# A minibinder against ribosomal protein uL18

Target, large ribosomal subunit protein uL18 from the Patescibacteria group: MNNTLLEKKLARVKRVRANMVGSAQKPRLTVYRSNKYMYVQAIDDQAQKTVAAANTCQAKKAQTKTEQATVAAQAVASQLKSKKITALIFDRGSYKYHGRVKAVAEALRAEGLHV

Starting binder, 67 residues: SSFKEVVKEIKKELWLMLAKYSRAANFVKDIKEEFEDGEEKEKLKRIIKILDNMIDSLMDMIAELEQ

Computed backbone of the complex, before any changes:
């Protein structure tokens, strides 16, 4: 593998991630899909503080994965609205904008958040 | 109750740990995509699998505290 090419690609990844820094007024909304669960978290990176969070651990078995993701997003939206936060930096991580990740973003937008 | 306050503080720490582990896992996933198929890429895949398991464990801890 060409070390110079790898070094350039690594630097690009670092730059992209450095631009996604949440604040109190515009937290970073992140999602993670594990083997068992999904979580949604809004993070103030400047204060190192989770502003809002929800997961799918208590989801009803009858719900689809997309429905579970929507419910988690709605819970996060409710917490954000109670704190008068209306805008987010959406950090999809390594996931494509599809399925459960899309469901989260759409649910937040449906709740009036600027995503 | 004082136990509710203890649970709140523990959950706060667990959610912060989740955020850090998830950021690391996503970083490794992005770097992995820059590798051709081979032993280096397979090692990165194994690290991601370990991180996913750790994240599942943290989620289980939070779920336990919410019961």
């Amino acid at each position: 593998m060409n070390n110079t090419l790898l070094e350039k690609k690594l630097a690009r990844v670092k730059r992209v991630r450095a631009n996604m820094v949440g604040s109190a007024q515009k937290p970073r909304l992140t999602v993670y899909r594990s083997n068992k669960y999904m979580y949604v978290q809004a993070i103030d990176d400047q204060a190192q503080k989770t502003v809002a969070a929800a997961n799918t651990c208590q989801a009803k078995k009858a719900q689809t994965k997309t429905e579970q993701a929507t419910v988690a997003a709605q819970a996060v939206a409710s917490q954000l609205k109670s704190k008068k936060i209306t805008a987010l930096i959406f950090d999809r991580g390594s996931y494509k904008y599809h399925g459960r990740v899309k469901a989260v973003a759409e649910a937040l937008r449906a709740e009036g958040l600027h995503v | 109750s004082s136990f509710k306050e203890v649970v709140k503080e523990i959950k706060k720490e667990l959610w912060l740990m989740l955020a850090k582990y998830s950021r690391a896992a996503n970083f490794v996933k992005d770097i992995k995509e820059e590798f051709e198929d081979g032993e280096e890429k397979e090692k990165l895949k194994r690290i991601i699998k370990i991180l996913d398991n750790m994240i599942d464990s943290l989620m289980d801890m939070i779920a336990e505290l919410e019961q």

The site spanned the target's N-terminal helical region (L6 to R17), strands bearing Y32, Y39 and Q41, and loops around K36, C57 and S94. The binder's helix 1 lay across the strands and reached the helical region, while helix 2 ran past target Y32 and the K36 loop.

All structures and outcomes here are a model's predictions, plausible but never checked by experiment. Each step was made on the working design, the best so far, and compared with it. Residues belong to the binder unless marked as the target's.

## The Y39 face and the interface edges

Step 1 combined L16F, F35Y and D60N. L16 had rested on target K49 and F35 on target L6, while D60 had formed a salt bridge with target K36 and a hydrogen bond with target Y37. The set was predicted to be neutral and was not kept. F16 added target Q48, Y35 only grazed target L6, and N60 had no stable partner. The aspartate's contacts may have been worth little, or their loss was offset.

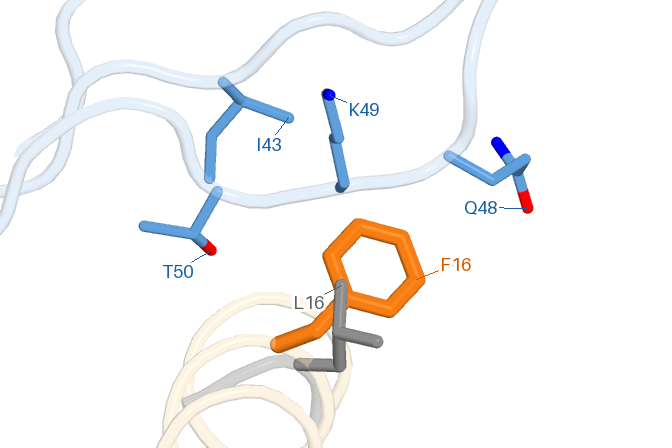
L16F beside target Q48 and K49, with the old side chain in gray, the new one in orange and target residues in blue. Dashes in these pictures mark polar contacts in a single prediction; only those that persist from model to model count as bonds in the text.

Step 2 was L18F, in helix 1, where the leucine had packed on target Y39 and made a backbone hydrogen bond to it. The ranking hardly moved, so the leucine stayed. F18 touched target Y39 and Q41, but W15 lost contacts with both, suggesting that the ring merely traded one interaction for another.

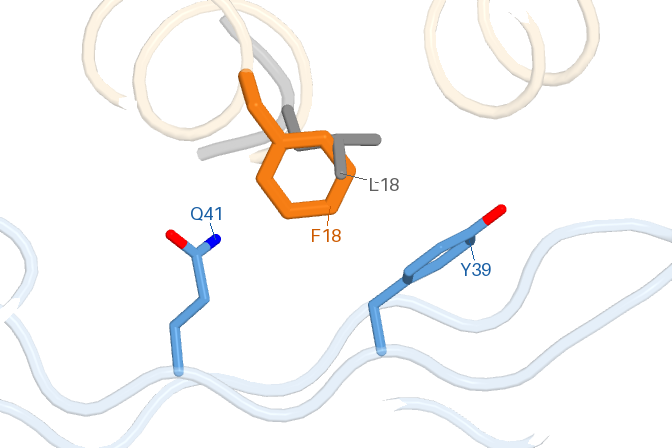
L18F with target Y39 and Q41.

In step 3, I62Y replaced a helix 2 residue that had only brushed target N55. The swap was predicted to be harmless, but was not adopted. Y62 packed on target N55 and C57 while M59 lost the latter, so the extra bulk probably just redistributed the packing.

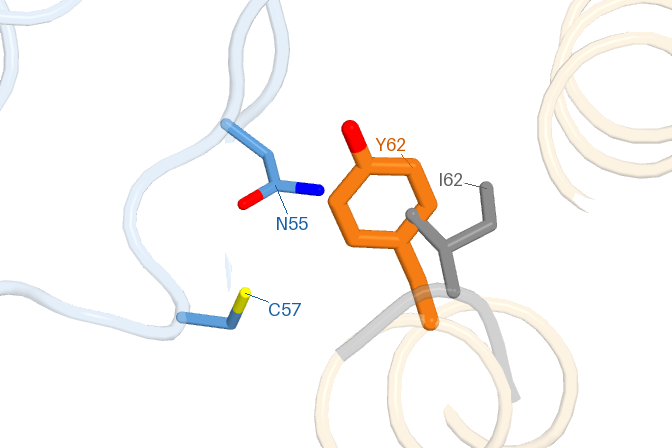
I62Y with target N55 and C57.

Step 4 tried E40L in helix 2, where the glutamate had no lasting contact with the target. The design ranked about the same, and E40 remained. Leucine found no partner either.

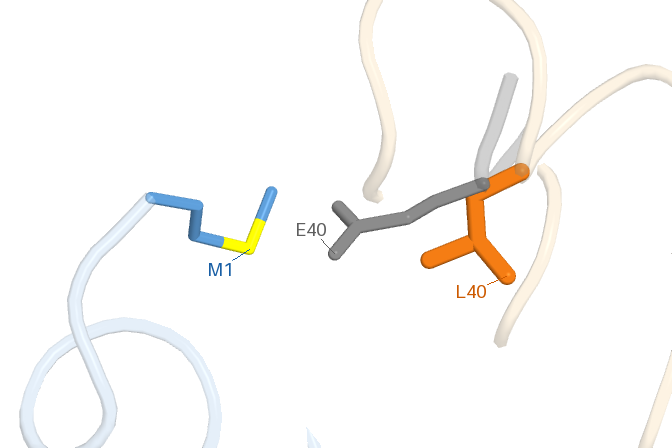
E40L near target M1.

## Around target Y32 and Y39

Step 5 made L18W, F35L and D52Y. L18 had lain against target Y39 and F35 against target L6, and D52 in helix 2 had hydrogen-bonded to target Y32 and packed on it. The variant ranked worse and was dropped. The model could not place it with confidence, so no new contacts could be read. The large rings may have crowded the target's tyrosines, but no swap was isolated.

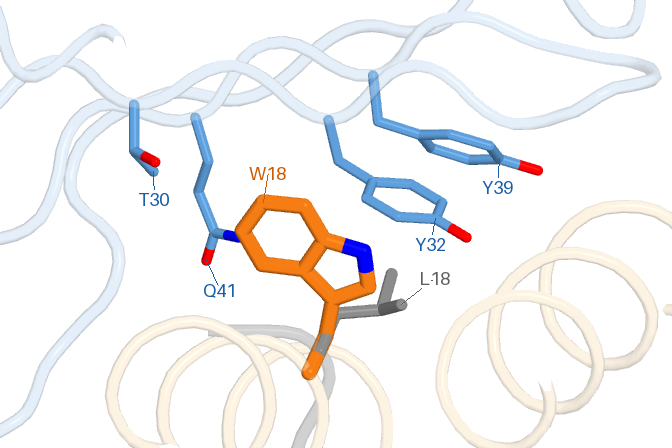
L18W with target T30, Y32, Y39 and Q41.

Step 6 brought together L18F, F27M and D52N. Besides the contacts of L18 and D52 with the target's tyrosines, this involved F27, which had packed on target L10, V13, K14 and R17. The combination was predicted to be deleterious and was discarded, its placement on the target uncertain. Since L18F alone had been neutral, suspicion fell on the other swaps or on their combination.

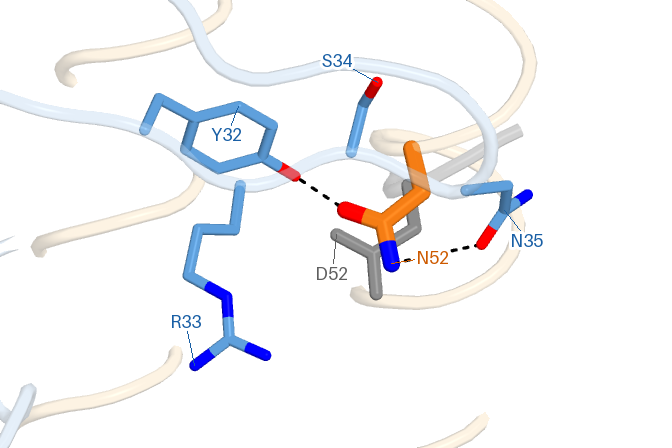
D52N with target Y32, R33, S34 and N35.

Step 7 introduced W15P, L18I and A63V. W15 had covered a broad patch, target Y39, Q41, T50 and A53 to N55, while L18 had touched target Y39 and A63 target C57. The modelled interaction was about as strong as before, and the working design stood. P15 retained the backbone hydrogen bond to target Q41 and packing on target T50, I18 stayed on target Y39, and V63 added target Y37. Despite its wide footprint, the tryptophan appeared dispensable.

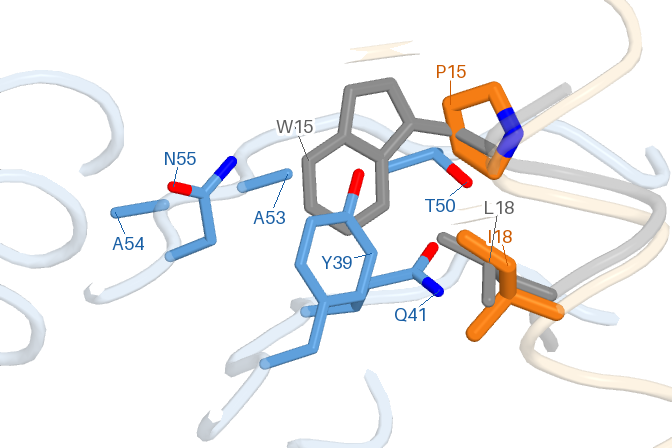
W15P and L18I with target Y39, Q41, T50 and A53 to N55.

In step 8 the swaps were L18M, N26Y and E40I. L18 had sat on target Y39, N26 in helix 1 had hydrogen-bonded to target R17 and S94 and touched target G93, and E40 had been free. Together they were predicted to be neutral, and none was retained. M18 kept target Y39 and I40 remained unpaired. Y26 hydrogen-bonded to the backbone of target V31 and packed on target Y32, R92, G93 and Y95. There was evidently room for a long side chain, though the new contacts may only have replaced the old.

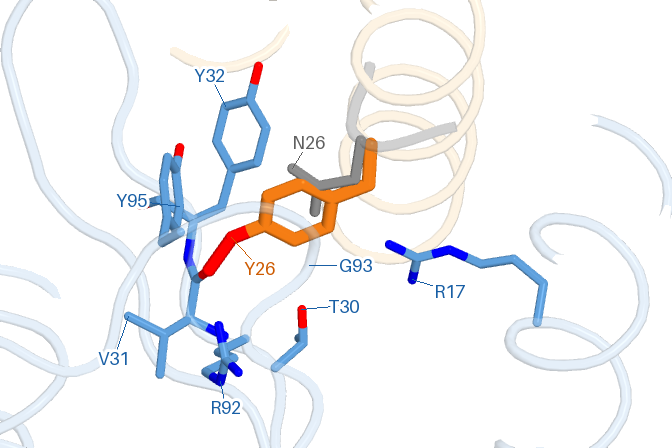
N26Y with target R17, V31, Y32, R92, G93 and Y95.

## The rim near target M1 and S94

Step 9 shortened the unpaired E40 with E40A. It ranked level with the working design and was set aside. Like leucine and isoleucine, alanine made no steady contact, so the position seemed to matter little.

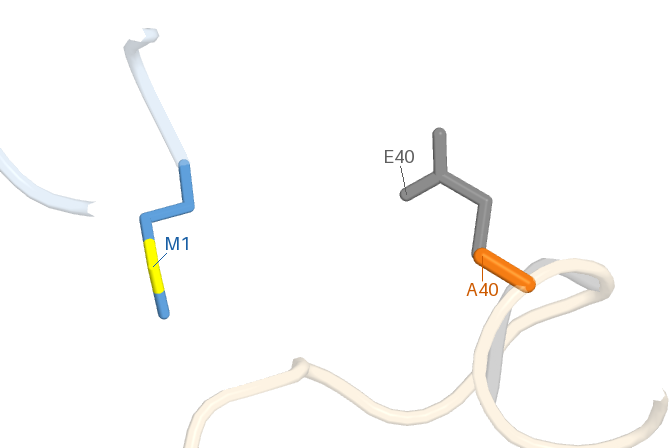
E40A near target M1.

K29L, in step 10, changed a helix 1 lysine that had packed on target S94 and hydrogen-bonded to target Y95. Predicted binding was essentially unchanged, and the lysine was kept. L29 scarcely reached target S94, and D30 lost its salt bridge to target R17. These polar contacts probably contributed little, as is common where water competes for them.

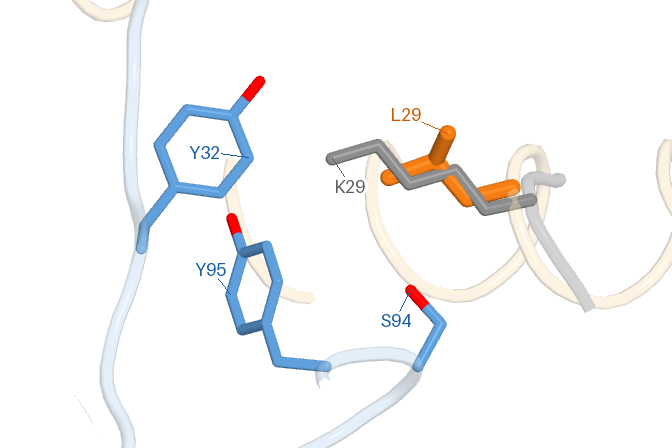
K29L with target Y32, S94 and Y95.

## The K36 loop and target Y32

Step 11 was D60E, in helix 2. The aspartate had paired with target K36, and had both hydrogen-bonded to and packed on target Y37. The variant was predicted to bind far more tightly and became the working design. E60 had the same partners, while D30 gained a hydrogen bond to target S94 and A63 reached target Q58. The contacts alone did not explain so large a gain. Glutamate's extra methylene may have allowed a geometry that the shorter aspartate and asparagine could not reach.

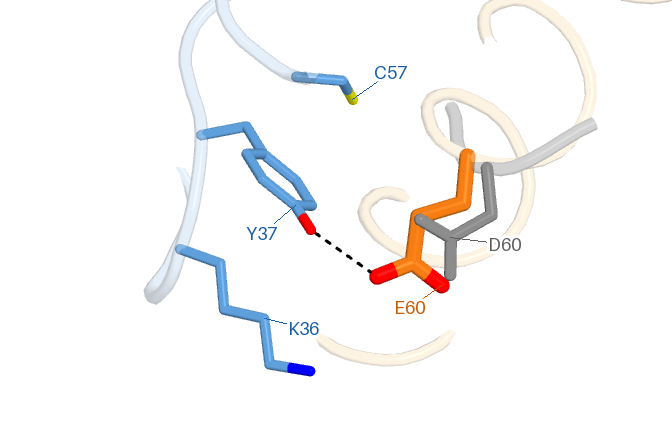
D60E with target K36, Y37 and C57.

Step 12 applied S22A, N26R and D52N. In the working design all these residues had packed on target Y32. S22 had also hydrogen-bonded to target Y39, and D52 had hydrogen-bonded to target Y32 and touched target S34. The modelled interaction got stronger, and the swaps were carried forward. A22 still packed on both tyrosines. R26 formed a salt bridge with target D91 and a hydrogen bond with target T30, and N52 added a hydrogen bond to target N35, as did N53. Arginine's reach and charge plausibly suited the acidic partner, and an amide the polar loop, but the credit could not be divided.

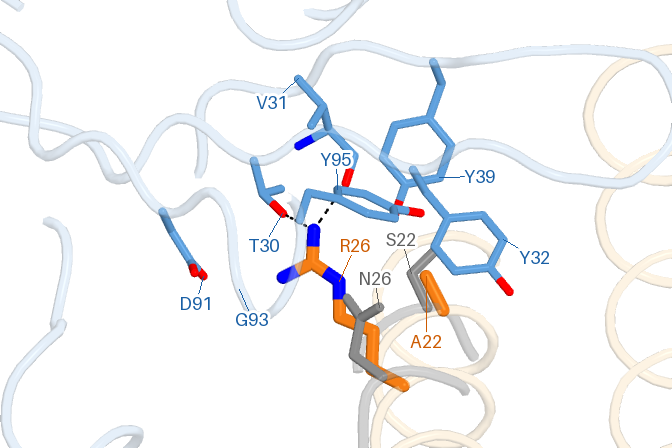
N26R and S22A with target T30, Y32, Y39 and D91.

Step 13 consisted of A22S, K29R and N52D. A22 had packed on target Y32 and Y39, K29 had hydrogen-bonded to target Y32, and N52 to target Y32 and N35. This variant ranked worse and was not kept. S22 regained its bond to target Y39 and R29 bonded as the lysine had, but D52 and D56 both lost target N35. A looser hold on that loop was a likely cause, though unproven. R26 was still present, hinting that it had not acted alone in step 12.

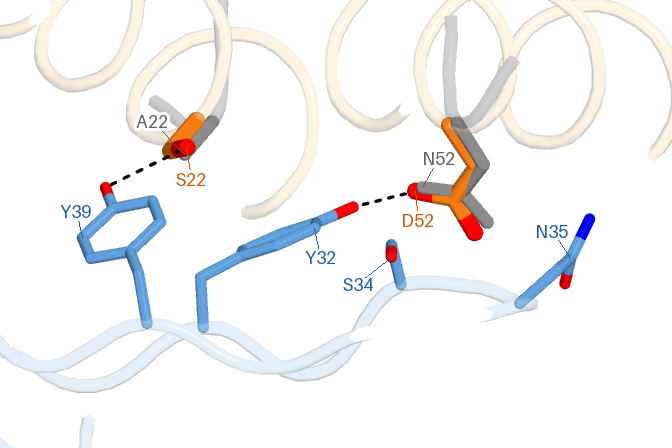
N52D and A22S with target Y32, S34, N35 and Y39.

## The Q41 strand and its surroundings

Step 14 tested A19G in helix 1, where the alanine had lightly touched target Y39, Q41 and I43. It was predicted to be strongly deleterious and was dropped. G19 still skimmed target Y39 and Q41, and R23 came near the like-charged target R28. Such small changes did not account for the loss. Glycine may have loosened the helix without gaining anything in this setting.

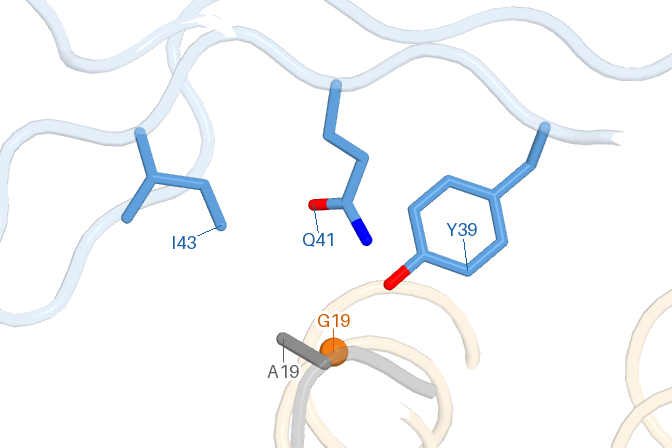
A19G with target Y39, Q41 and I43.

Step 15 changed helix 2 with N53H, D56L and M59Q. N53 had hydrogen-bonded to target N35, D56 to target S34 and the backbone of target N35 to Y37, and M59 had packed on target Y37 to Y39, N55 and C57. The design was predicted to bind much more weakly and was discarded. H53 had no steady partner, L56 only rested on target Y37, and Q59 bonded to target N55 but left the tyrosines. Leucine cannot accept hydrogen bonds from a loop as a carboxylate can, and glutamine is a poorer hydrophobic filler than methionine, so either or both may have contributed.

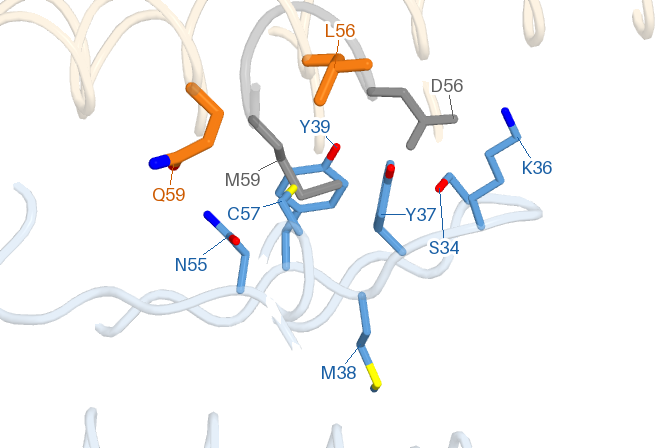
M59Q and D56L with target S34, K36, Y37, Y39, N55 and C57.

In step 16, R23Q replaced a helix 1 arginine that had made a backbone hydrogen bond to target R17 while sitting close to its positive charge. The ranking was much the same, so R23 stayed. Q23 kept the bond without the repulsion, which had presumably been mild.

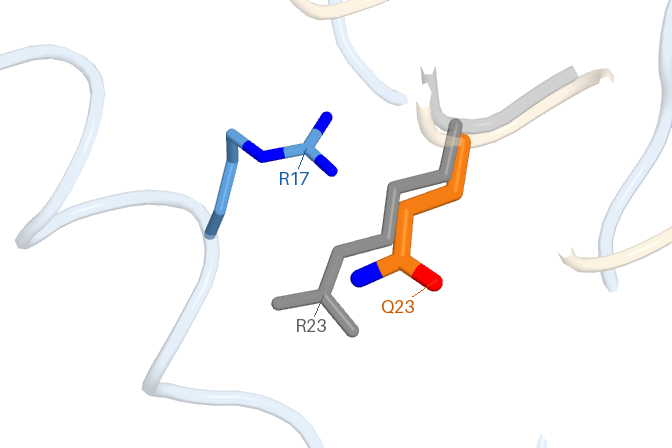
R23Q with target R17.

Step 17 combined W15K, A19G and I31V, all in helix 1. W15 had covered its patch around target Y39 and Q41 and made a backbone hydrogen bond to the latter. A19 had grazed target Y39, Q41 and I43, and I31 had no lasting contact. The set was predicted to be beneficial and was adopted. K15 had no steady partner, G19 now made the backbone bond to target Q41, V31 packed on target V13, and R23 settled on target I43. Without the bulky tryptophan, glycine may have let the helix approach the strand more closely. That would reconcile this result with step 14, although I31V could also have helped.

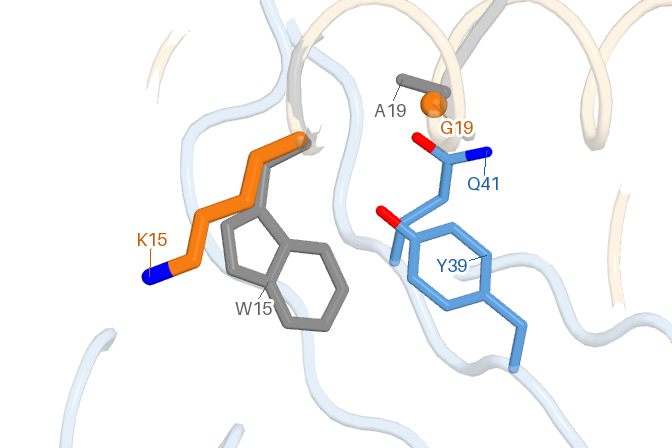
W15K and A19G with target Y39 and Q41, the old binder laid onto the new pose.

## The whole interface

The best design came from step 17 and carried W15K, A19G, S22A, N26R, I31V, D52N and D60E. It ranked far better than the start, with a confidently predicted interface.

Final binder: SSFKEVVKEIKKELKLMLGKYARAARFVKDVKEEFEDGEEKEKLKRIIKILNNMIDSLMEMIAELEQ

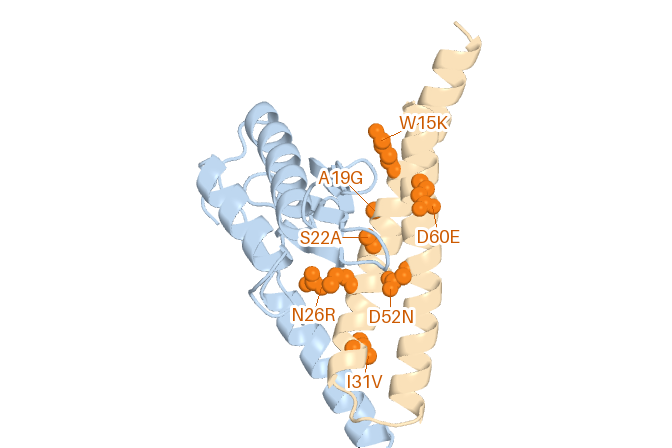
The final complex, with the target in pale blue, the binder in pale orange and side chains that differ from the start as orange spheres.

## What the target wants from a binder

The predictions favor a polar grip on the target's S34 to Y37 loop, with amides at binder positions 52 and 53, aspartate at 56 and glutamate at 60. D60E was the only swap to give a gain by itself. Beside these, they favor hydrophobic M59 against target Y37 and Y39.

In helix 1, the favored pattern was a small residue at 22 against target Y39, arginine at 26 reaching target D91, and F27 and V31 on the target's helix around V13. These preferences rest on grouped swaps or retained contacts. Position 18 tolerated several hydrophobic side chains, while the single swaps at 23, 29, 40 and 62 made little difference.

The predictions argue against glycine at 19 as a lone swap, since it fared well only alongside W15K and I31V. They also disfavor giving up the polar contacts at 53 and 56 together with M59 and, more tentatively, placing large aromatics at both 18 and 52.